The target was the SMI1/KNR4 family protein SUKH-1 from Actinomycetes.

Target sequence: MLTDDWLVEWATLLDGATARALRDVVSTYPFEAGEHRIGPATPTADLDGLPPWLPPDLVALHRAVGPVSLPDIGNGWFLHPAADVHTEPDRIADPFEAAVVVFGGDGGGDLYALTLDDGRVLRLADASYLGGVYEGPGIQVVADDLRDFLERLLRAVEAFGDRGRIVGL

Starting nanobody, numbered sequentially along the chain: QVQLQESGGGLVQAGGSLRLSCAASGYPIKYYAVGWYRQAPGKEREFVAAINKSGKTKYADSVKGRFTISRDNAKNTVYLQMNSLKPEDTAVYYCAAFQFGLADADYWGQGTQVTVSS

Predicted complex (target, then binder):
Amino acid sequence: MLTDDWLVEWATLLDGATARALRDVVSTYPFEAGEHRIGPATPTADLDGLPPWLPPDLVALHRAVGPVSLPDIGNGWFLHPAADVHTEPDRIADPFEAAVVVFGGDGGGDLYALTLDDGRVLRLADASYLGGVYEGPGIQVVADDLRDFLERLLRAVEAFGDRGRIVGL
Amino acid sequence: QVQLQESGGGLVQAGGSLRLSCAASGYPIKYYAVGWYRQAPGKEREFVAAINKSGKTKYADSVKGRFTISRDNAKNTVYLQMNSLKPEDTAVYYCAAFQFGLADADYWGQGTQVTVSS
Repeated sequence: MLTDDWLVEWATLLDGATARALRDVVSTYPFEAGEHRIGPATPTADLDGLPPWLPPDLVALHRAVGPVSLPDIGNGWFLHPAADVHTEPDRIADPFEAAVVVFGGDGGGDLYALTLDDGRVLRLADASYLGGVYEGPGIQVVADDLRDFLERLLRAVEAFGDRGRIVGL
Repeated sequence: QVQLQESGGGLVQAGGSLRLSCAASGYPIKYYAVGWYRQAPGKEREFVAAINKSGKTKYADSVKGRFTISRDNAKNTVYLQMNSLKPEDTAVYYCAAFQFGLADADYWGQGTQVTVSS
């Protein structure tokens, strides 16, 4: 169970790592920088509108932190706003069956989802989507739970800033 | 890390077309912005075209309307379609991948020669 205090500290550390990664770049990169944002936290009125089946830790993430957009760091990392949550769960059909909620994605178009039954994090890599159903051989577990996923994300952003390495989730 | 290999160069008459390929291996190209650069003998390497992760493109003024960059992430490849070629387009063409946004390119191919005869 994620606490608001832990999530606020995580967001603070992520913000610092992001600023450090962007501050020291010397670039011949041909594109303008994207907007990098952490938060703001989702207003109470919008939290009240979330589906009742939403995992508690995901509700806590929206309450304490809100959306995250880091388009130019590593692969590009995004945690979606509460408004993007579907009214009904999505499903995985292949390679295994699960009810899921998508909560984020990366700059390559892969998505991240929580399984509703046991709270694992899946990467939906190059998955087909039709009628609320994801499938594909690239769908895989990448973290034990949302906390584990958020810790991995922070480490990936820190590694980018410190050594310029892409660290997969 | 990603490795890049260009192909598709060759000799072509002015007004002709070529399509260059930048094939990636070792990591998915979808995570990189990719640029094409060229270097003619005795000249500095110059920017030609680029495509970012979301598919946004940029072109040097000298090639706008004639060259088109595209990506096929399923084939792990970026293309440069070069139409209406001019002798001034003669150069070694390099593809480059930007591992980090807002940084210099981290990975370069070996280059492919394009020669446009009058």

All structures and binding outcomes here came from computational prediction, and none was measured experimentally.

The first mutant had methionine in place of Asn52 (CDR2) and tyrosine in place of Ala103 (CDR3). Asn52 had rested against target Phe31, and the Ala103 backbone had hydrogen-bonded to target Ser27. Predicted binding was greatly reduced, and the starting nanobody remained the reference. No reliable complex emerged; either larger side chain may have crowded the interface.

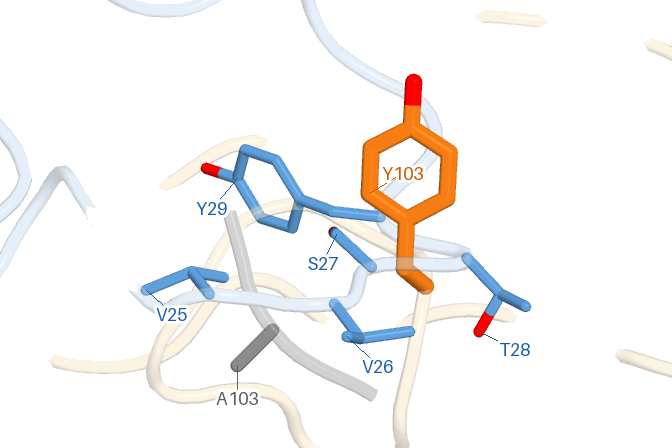
Tyrosine (orange) in place of Ala103 (gray), with the mutant laid onto the earlier pose near target Val26, Ser27 and Thr28 (blue). Each close-up shows one of several predicted models, with close polar atoms joined by dashes; the text counts only contacts that most of the models share.

The next put glycine in place of Phe100 and glutamate in place of Gly101, both in CDR3. The phenylalanine had contacted target Phe160, and the glycine had shared a backbone hydrogen bond with target Asp72. This mutant ranked far worse. Its placement was uncertain, plausibly because it lost a hydrophobic ring or brought a negative charge near Asp72.

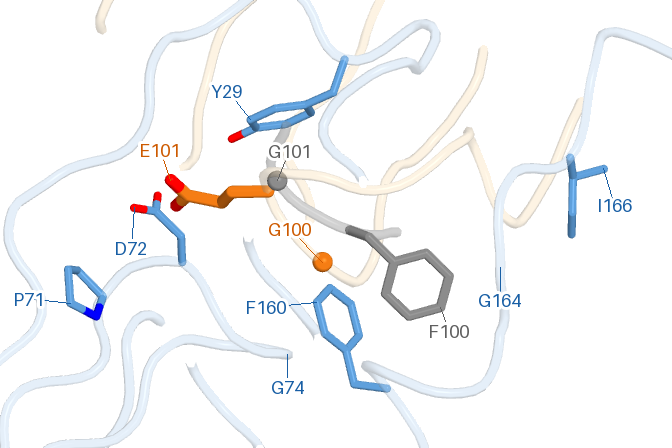
Glycine in place of Phe100 and glutamate in place of Gly101, with target Asp72 and Phe160.

Tyrosine in place of Phe100 added only a hydroxyl to the ring that met target Phe160. Predicted affinity decreased sharply. No dependable pose was found, suggesting that the site could not readily house the extra polar group.

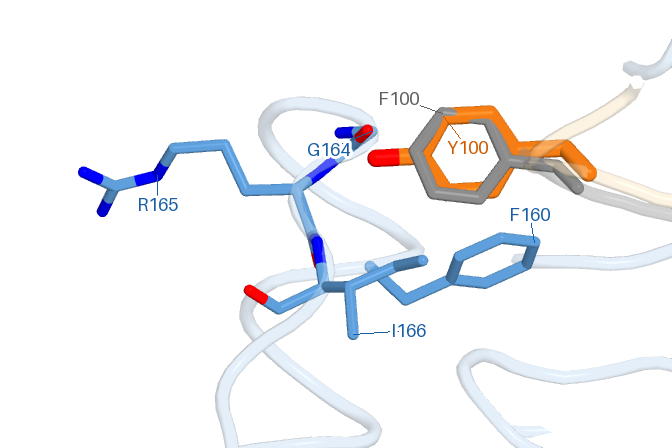
Tyrosine in place of Phe100, laid onto the earlier pose near target Phe160 and Ile166.

Aspartate was tested in place of Ala33, a CDR1 residue lying against target Tyr29. The modelled interaction became much weaker. The nanobody could not be positioned with confidence, probably because burying a carboxylate against an aromatic surface is costly.

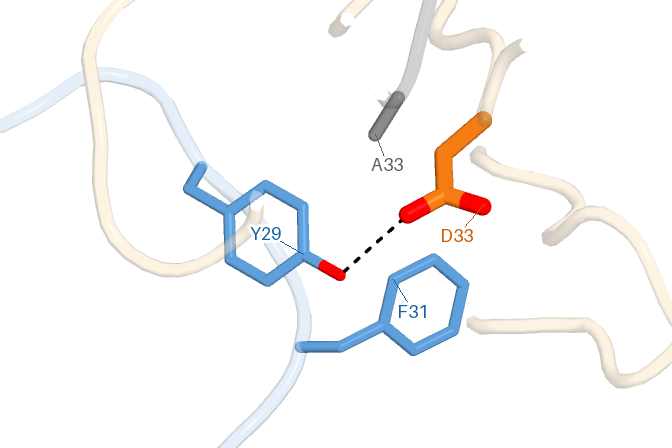
Aspartate in place of Ala33, with target Tyr29 and Phe31.

Asparagine in place of Ala105 altered a CDR3 residue that had only grazed target Thr28. The mutant ranked better and became the reference. Asn105 hydrogen-bonded to the backbone of target Gly164, which may have steadied the loop. Binder Phe100 gained contact with target Val25 and now sat in a largely hydrophobic patch that also included Leu22, Tyr29, Ala33 and Asp72. Binder Lys53 lost its bond to target Gly74.

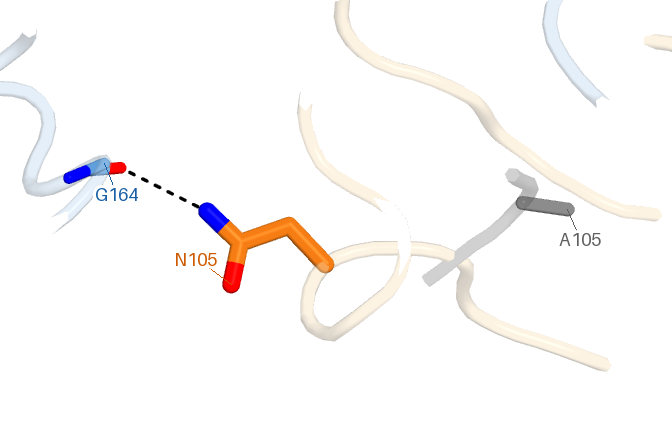
Asparagine in place of Ala105 beside target Gly164, with the old binder laid onto the new pose.

In CDR1, arginine was put in place of Tyr27 and threonine in place of Tyr31. Tyr27 had hydrogen-bonded to target Asn75, while Tyr31 had lain against target Asn75, Asp106 and Gly108 and hydrogen-bonded to Asp106, Asp110 and Arg123. Predicted affinity fell steeply. No convincing complex was obtained, perhaps because this polar network was dismantled.

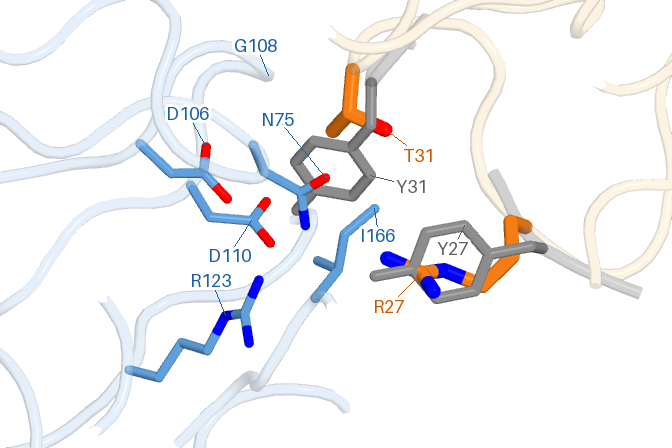
Arginine in place of Tyr27 and threonine in place of Tyr31, with target Asn75, Asp106, Asp110 and Arg123.

Another mutant carried arginine in place of Gln99 and isoleucine in place of Asn105. These CDR3 residues had hydrogen-bonded to the backbones of target Gly74 and Gly164, respectively, and Gln99 had also touched target Ile166. It ranked far worse. Arg99 kept the glutamine's contacts and added a bond to target Asn75, whereas Ile105 only rested on Gly164. The lost hydrogen bond or the added charge may have been responsible.

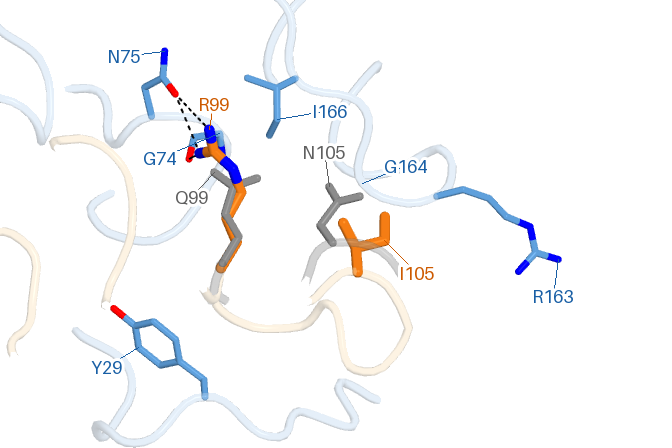
Arginine in place of Gln99 and isoleucine in place of Asn105, with target Gly74, Asn75 and Gly164.

Three replacements were then combined: serine in place of Thr57, asparagine in place of Gln99 and proline in place of Phe100. Thr57 had brushed target Phe31, Gln99 had engaged target Gly74 and Ile166, and Phe100 had occupied the hydrophobic patch. Predicted binding was reduced. Ser57 had no lasting contact, Asn99 met target Phe160 instead, and Pro100 retained only target Tyr29 and Asp72. The shorter side chains probably filled the site less well.

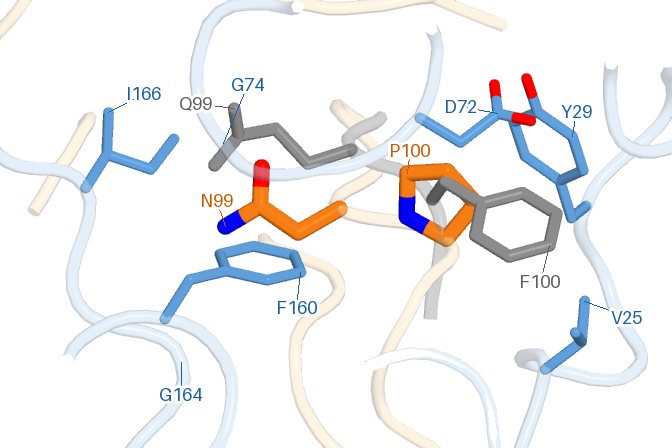
Asparagine in place of Gln99 and proline in place of Phe100, with target Tyr29, Asp72, Gly74 and Phe160.

Serine in place of binder Ala33 was accompanied by leucine in place of Phe100 and alanine in place of Gly101. The alanine had contacted target Tyr29 and Phe31, the phenylalanine had covered the patch, and the glycine had skimmed target Val25 and Val26. The modelled interaction weakened. Ser33 added a hydrogen bond to Tyr29 and Ala101 reached target Phe160, while Leu100 bonded to the Val26 backbone but missed target Leu22. The gains possibly failed to offset the missing ring.

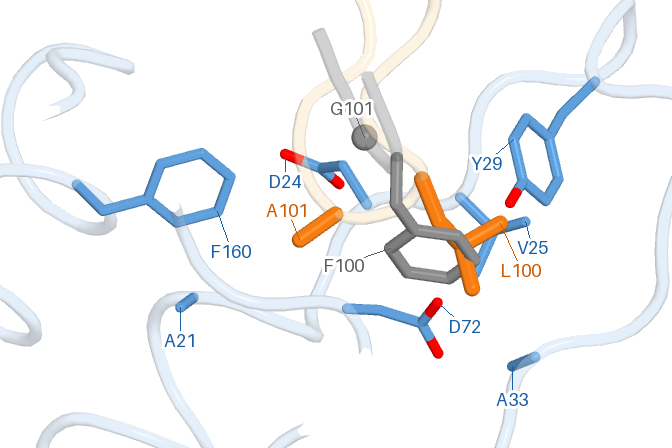
Leucine in place of Phe100 and alanine in place of Gly101, with target Val25, Tyr29 and Phe160.

Methionine in place of Ala50 was paired with phenylalanine in place of Gln99. Ala50, in CDR2, had lain against target Pro30 and Phe31, and Gln99 against target Gly74 and Ile166. Predicted affinity decreased greatly. The pose was unresolved, so crowding at either position remained only a possible cause.

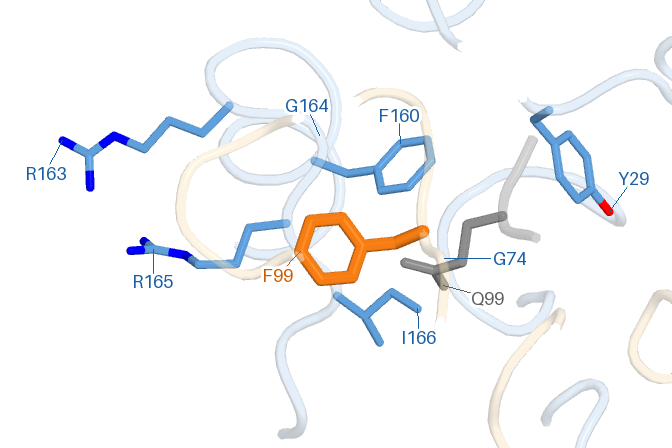
Phenylalanine in place of Gln99, with target Gly74, Phe160 and Ile166.

The following mutant had glycine in place of Leu102 and serine in place of binder Asp106, both in CDR3. The leucine had only glanced off target Val26 and Gly164, and the aspartate had hydrogen-bonded to target Thr28. Predicted binding was essentially unchanged, and the reference was kept. Gly102 made faint contacts and Ser106 no stable ones, suggesting that neither original side chain was essential.

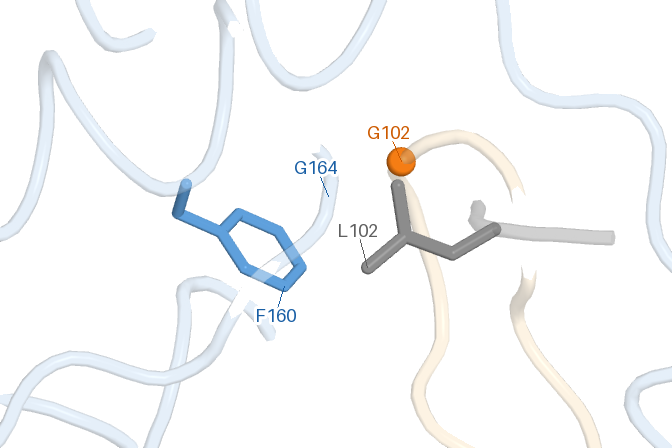
Glycine in place of Leu102 near target Phe160 and Gly164, with the old binder laid onto the new pose.

Valine in place of binder Ala33, leucine in place of Phe98 and asparagine in place of binder Asp106 were tested together. The alanine had touched target Tyr29 and Phe31, the CDR3 phenylalanine target Thr28, Tyr29 and Pro30, and the aspartate Thr28. Predicted affinity increased, making this the reference. Val33 kept the alanine's partners, Leu98 kept Tyr29 and Pro30, and Asn106 lost the Thr28 bond. Binder Tyr27 and Tyr32 gained contact with target Ile166, and framework Phe47 with Pro30. Redistributing hydrophobic bulk may have improved the fit, although no replacement could be credited individually.

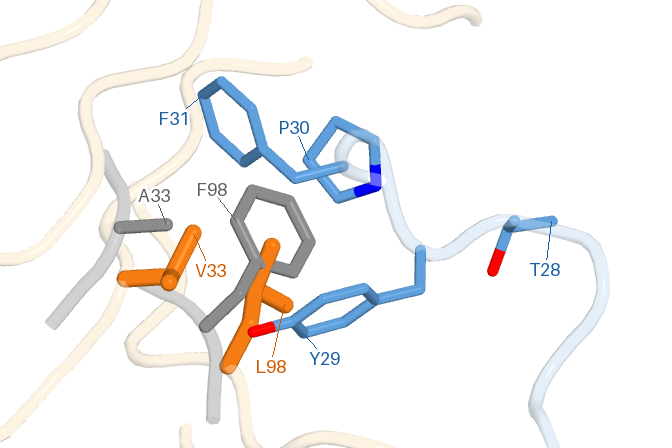
Valine in place of Ala33 and leucine in place of Phe98, with target Tyr29, Pro30 and Phe31.

Threonine in place of Tyr31 was next combined with leucine in place of Ile51. The tyrosine had hydrogen-bonded to target Asp106, Asp110 and Arg123, and the CDR2 isoleucine had just reached target Phe31. The modelled interaction was much weaker. Leu51 remained marginal, and Thr31 engaged only target Asn75. Threonine was probably too short to reach the charged cluster.

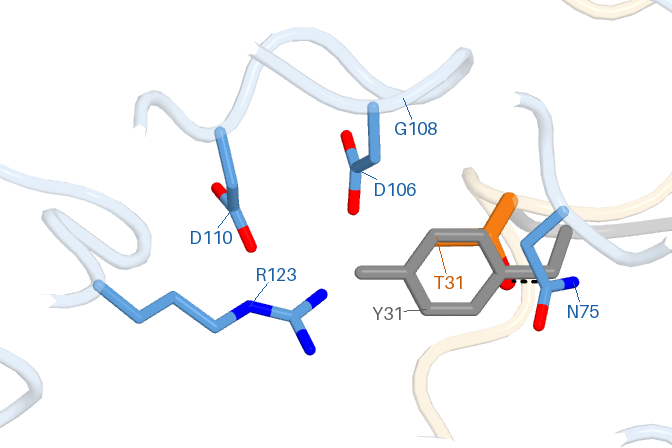
Threonine in place of Tyr31, with target Asn75, Asp106, Asp110 and Arg123.

Aspartate in place of Asn52 and proline in place of Leu102 altered residues resting on target Phe31 and Asp24, respectively. The mutant ranked about level with the reference and was not adopted. Asp52 preserved the Phe31 contact, and Pro102 only brushed target Val26, again suggesting that Leu102 contributed little.

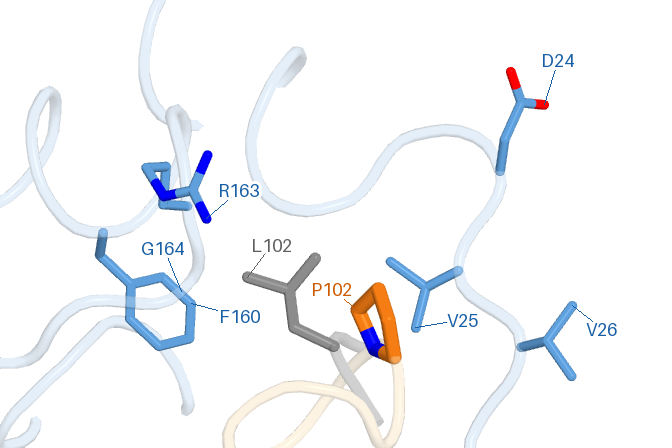
Proline in place of Leu102, with target Asp24 and Val26.

A further mutant had isoleucine in place of Val33, leucine in place of Phe100 and arginine in place of Asn105. The original residues had contacted target Tyr29 and Phe31, the hydrophobic patch, and target Gly164, respectively. Predicted binding was strongly reduced. All three positions kept their partners, so the contacts did not explain the decline.

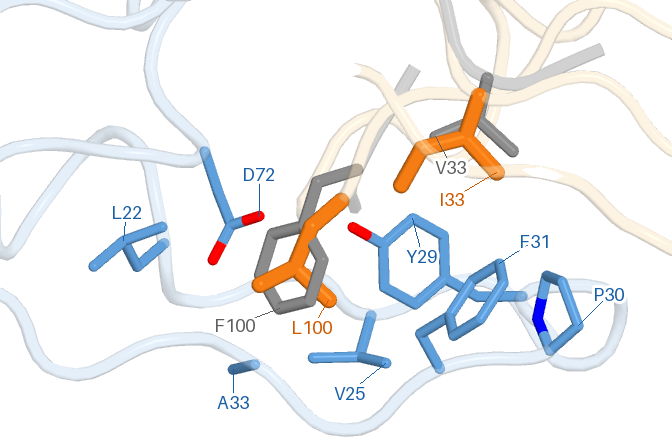
Isoleucine in place of Val33 and leucine in place of Phe100, with target Leu22, Val25, Tyr29 and Phe31.

Tryptophan was put in place of Tyr32 (CDR1), which had leaned on target Ile166, and arginine in place of Gly101, which had lightly touched target Asp24 to Val26. This mutant ranked far worse. Trp32 kept its contact, and Arg101 formed a salt bridge with Asp24 and a hydrogen bond to the backbone of target Gly161. However, binder Tyr31 lost target Asp106 and binder Lys30 lost target Gly108, suggesting that the added bulk disturbed CDR1.

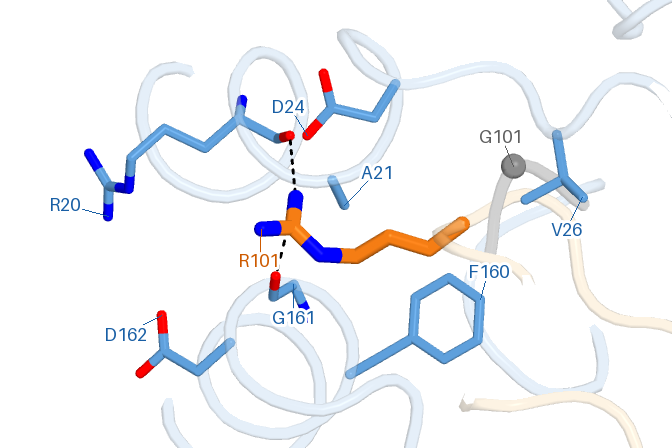
Arginine in place of Gly101, with target Asp24 and Gly161.

Glutamine in place of Ile51 came with glutamate in place of Asp104 (CDR3). The isoleucine had grazed target Phe31, and the aspartate had no persistent contact in the reference. The modelled interaction became stronger, and this mutant became the reference. Gln51 stayed peripheral, and Glu104 just reached target Arg163 and Gly164. Framework Tyr37 gained a hydrogen bond to the backbone of target Thr28, and the bond from binder Gln99 moved from target Gly164 to Gly74. Attraction to Arg163 may have helped, but such faint contacts left the cause uncertain.

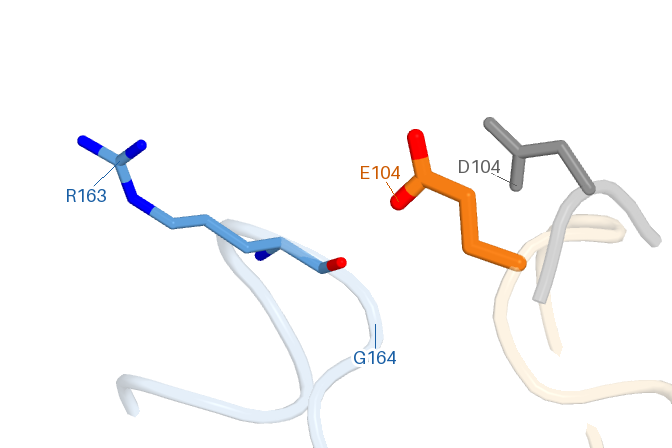
Glutamate in place of Asp104, with target Arg163 and Gly164.

Arginine was tested in place of Asn106, which had made only slight contact with target Val26 and Thr28. Predicted affinity decreased markedly. Arg106 hydrogen-bonded to Thr28 and lay against target Tyr29, while binder Gln99 lost its packing against target Gly74. The long, charged side chain may have strained CDR3, although the contacts gave no clear explanation.

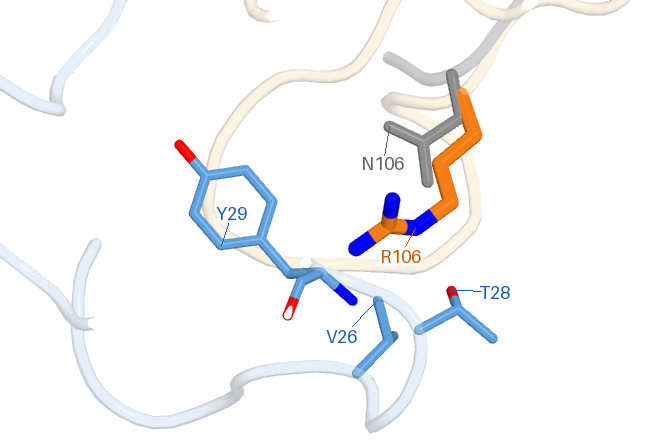
Arginine in place of Asn106, with target Val26, Thr28 and Tyr29.

The best design carried Val33, Gln51, Leu98, Glu104, Asn105 and Asn106. It ranked far better than the starting nanobody, and its interface was predicted with confidence.

Final sequence: QVQLQESGGGLVQAGGSLRLSCAASGYPIKYYVVGWYRQAPGKEREFVAAQNKSGKTKYADSVKGRFTISRDNAKNTVYLQMNSLKPEDTAVYYCAALQFGLAENNYWGQGTQVTVSS

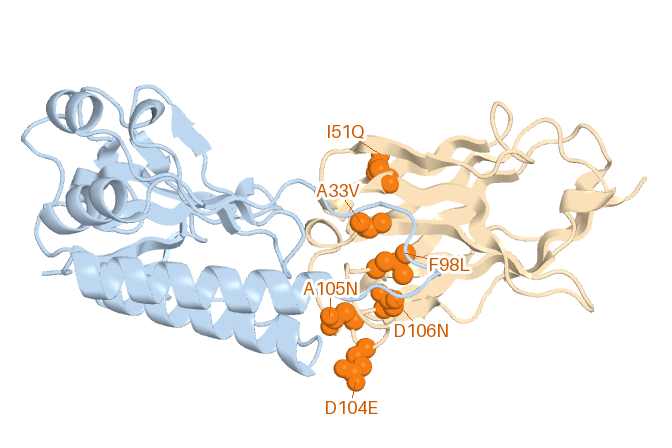
The final complex, with the target in pale blue, the binder in pale orange and the side chains that differ from the start as orange spheres.

Overall, the predictions favored phenylalanine at binder position 100, against target Leu22, Val25, Tyr29, Ala33 and Asp72. They favored compact nonpolar residues at binder positions 33, 50 and 98, around target Tyr29, Pro30 and Phe31. In the best model, binder Tyr31 and Lys30 supplied the polar anchor, together engaging target Asp106, Asp110, Arg123 and Asp126. The amides of binder Gln99 and Asn105 suited the backbone at target Gly74 and Gly164, while binder position 102 appeared tolerant.

The predictions disfavored aspartate at binder position 33, tyrosine at 100 and arginine at 106, each tested alone. On weaker evidence from combined replacements, they also argued against shortening Tyr31, replacing Gly101 or adding arginine elsewhere in CDR3. New hydrogen bonds or salt bridges did not by themselves ensure better predicted binding.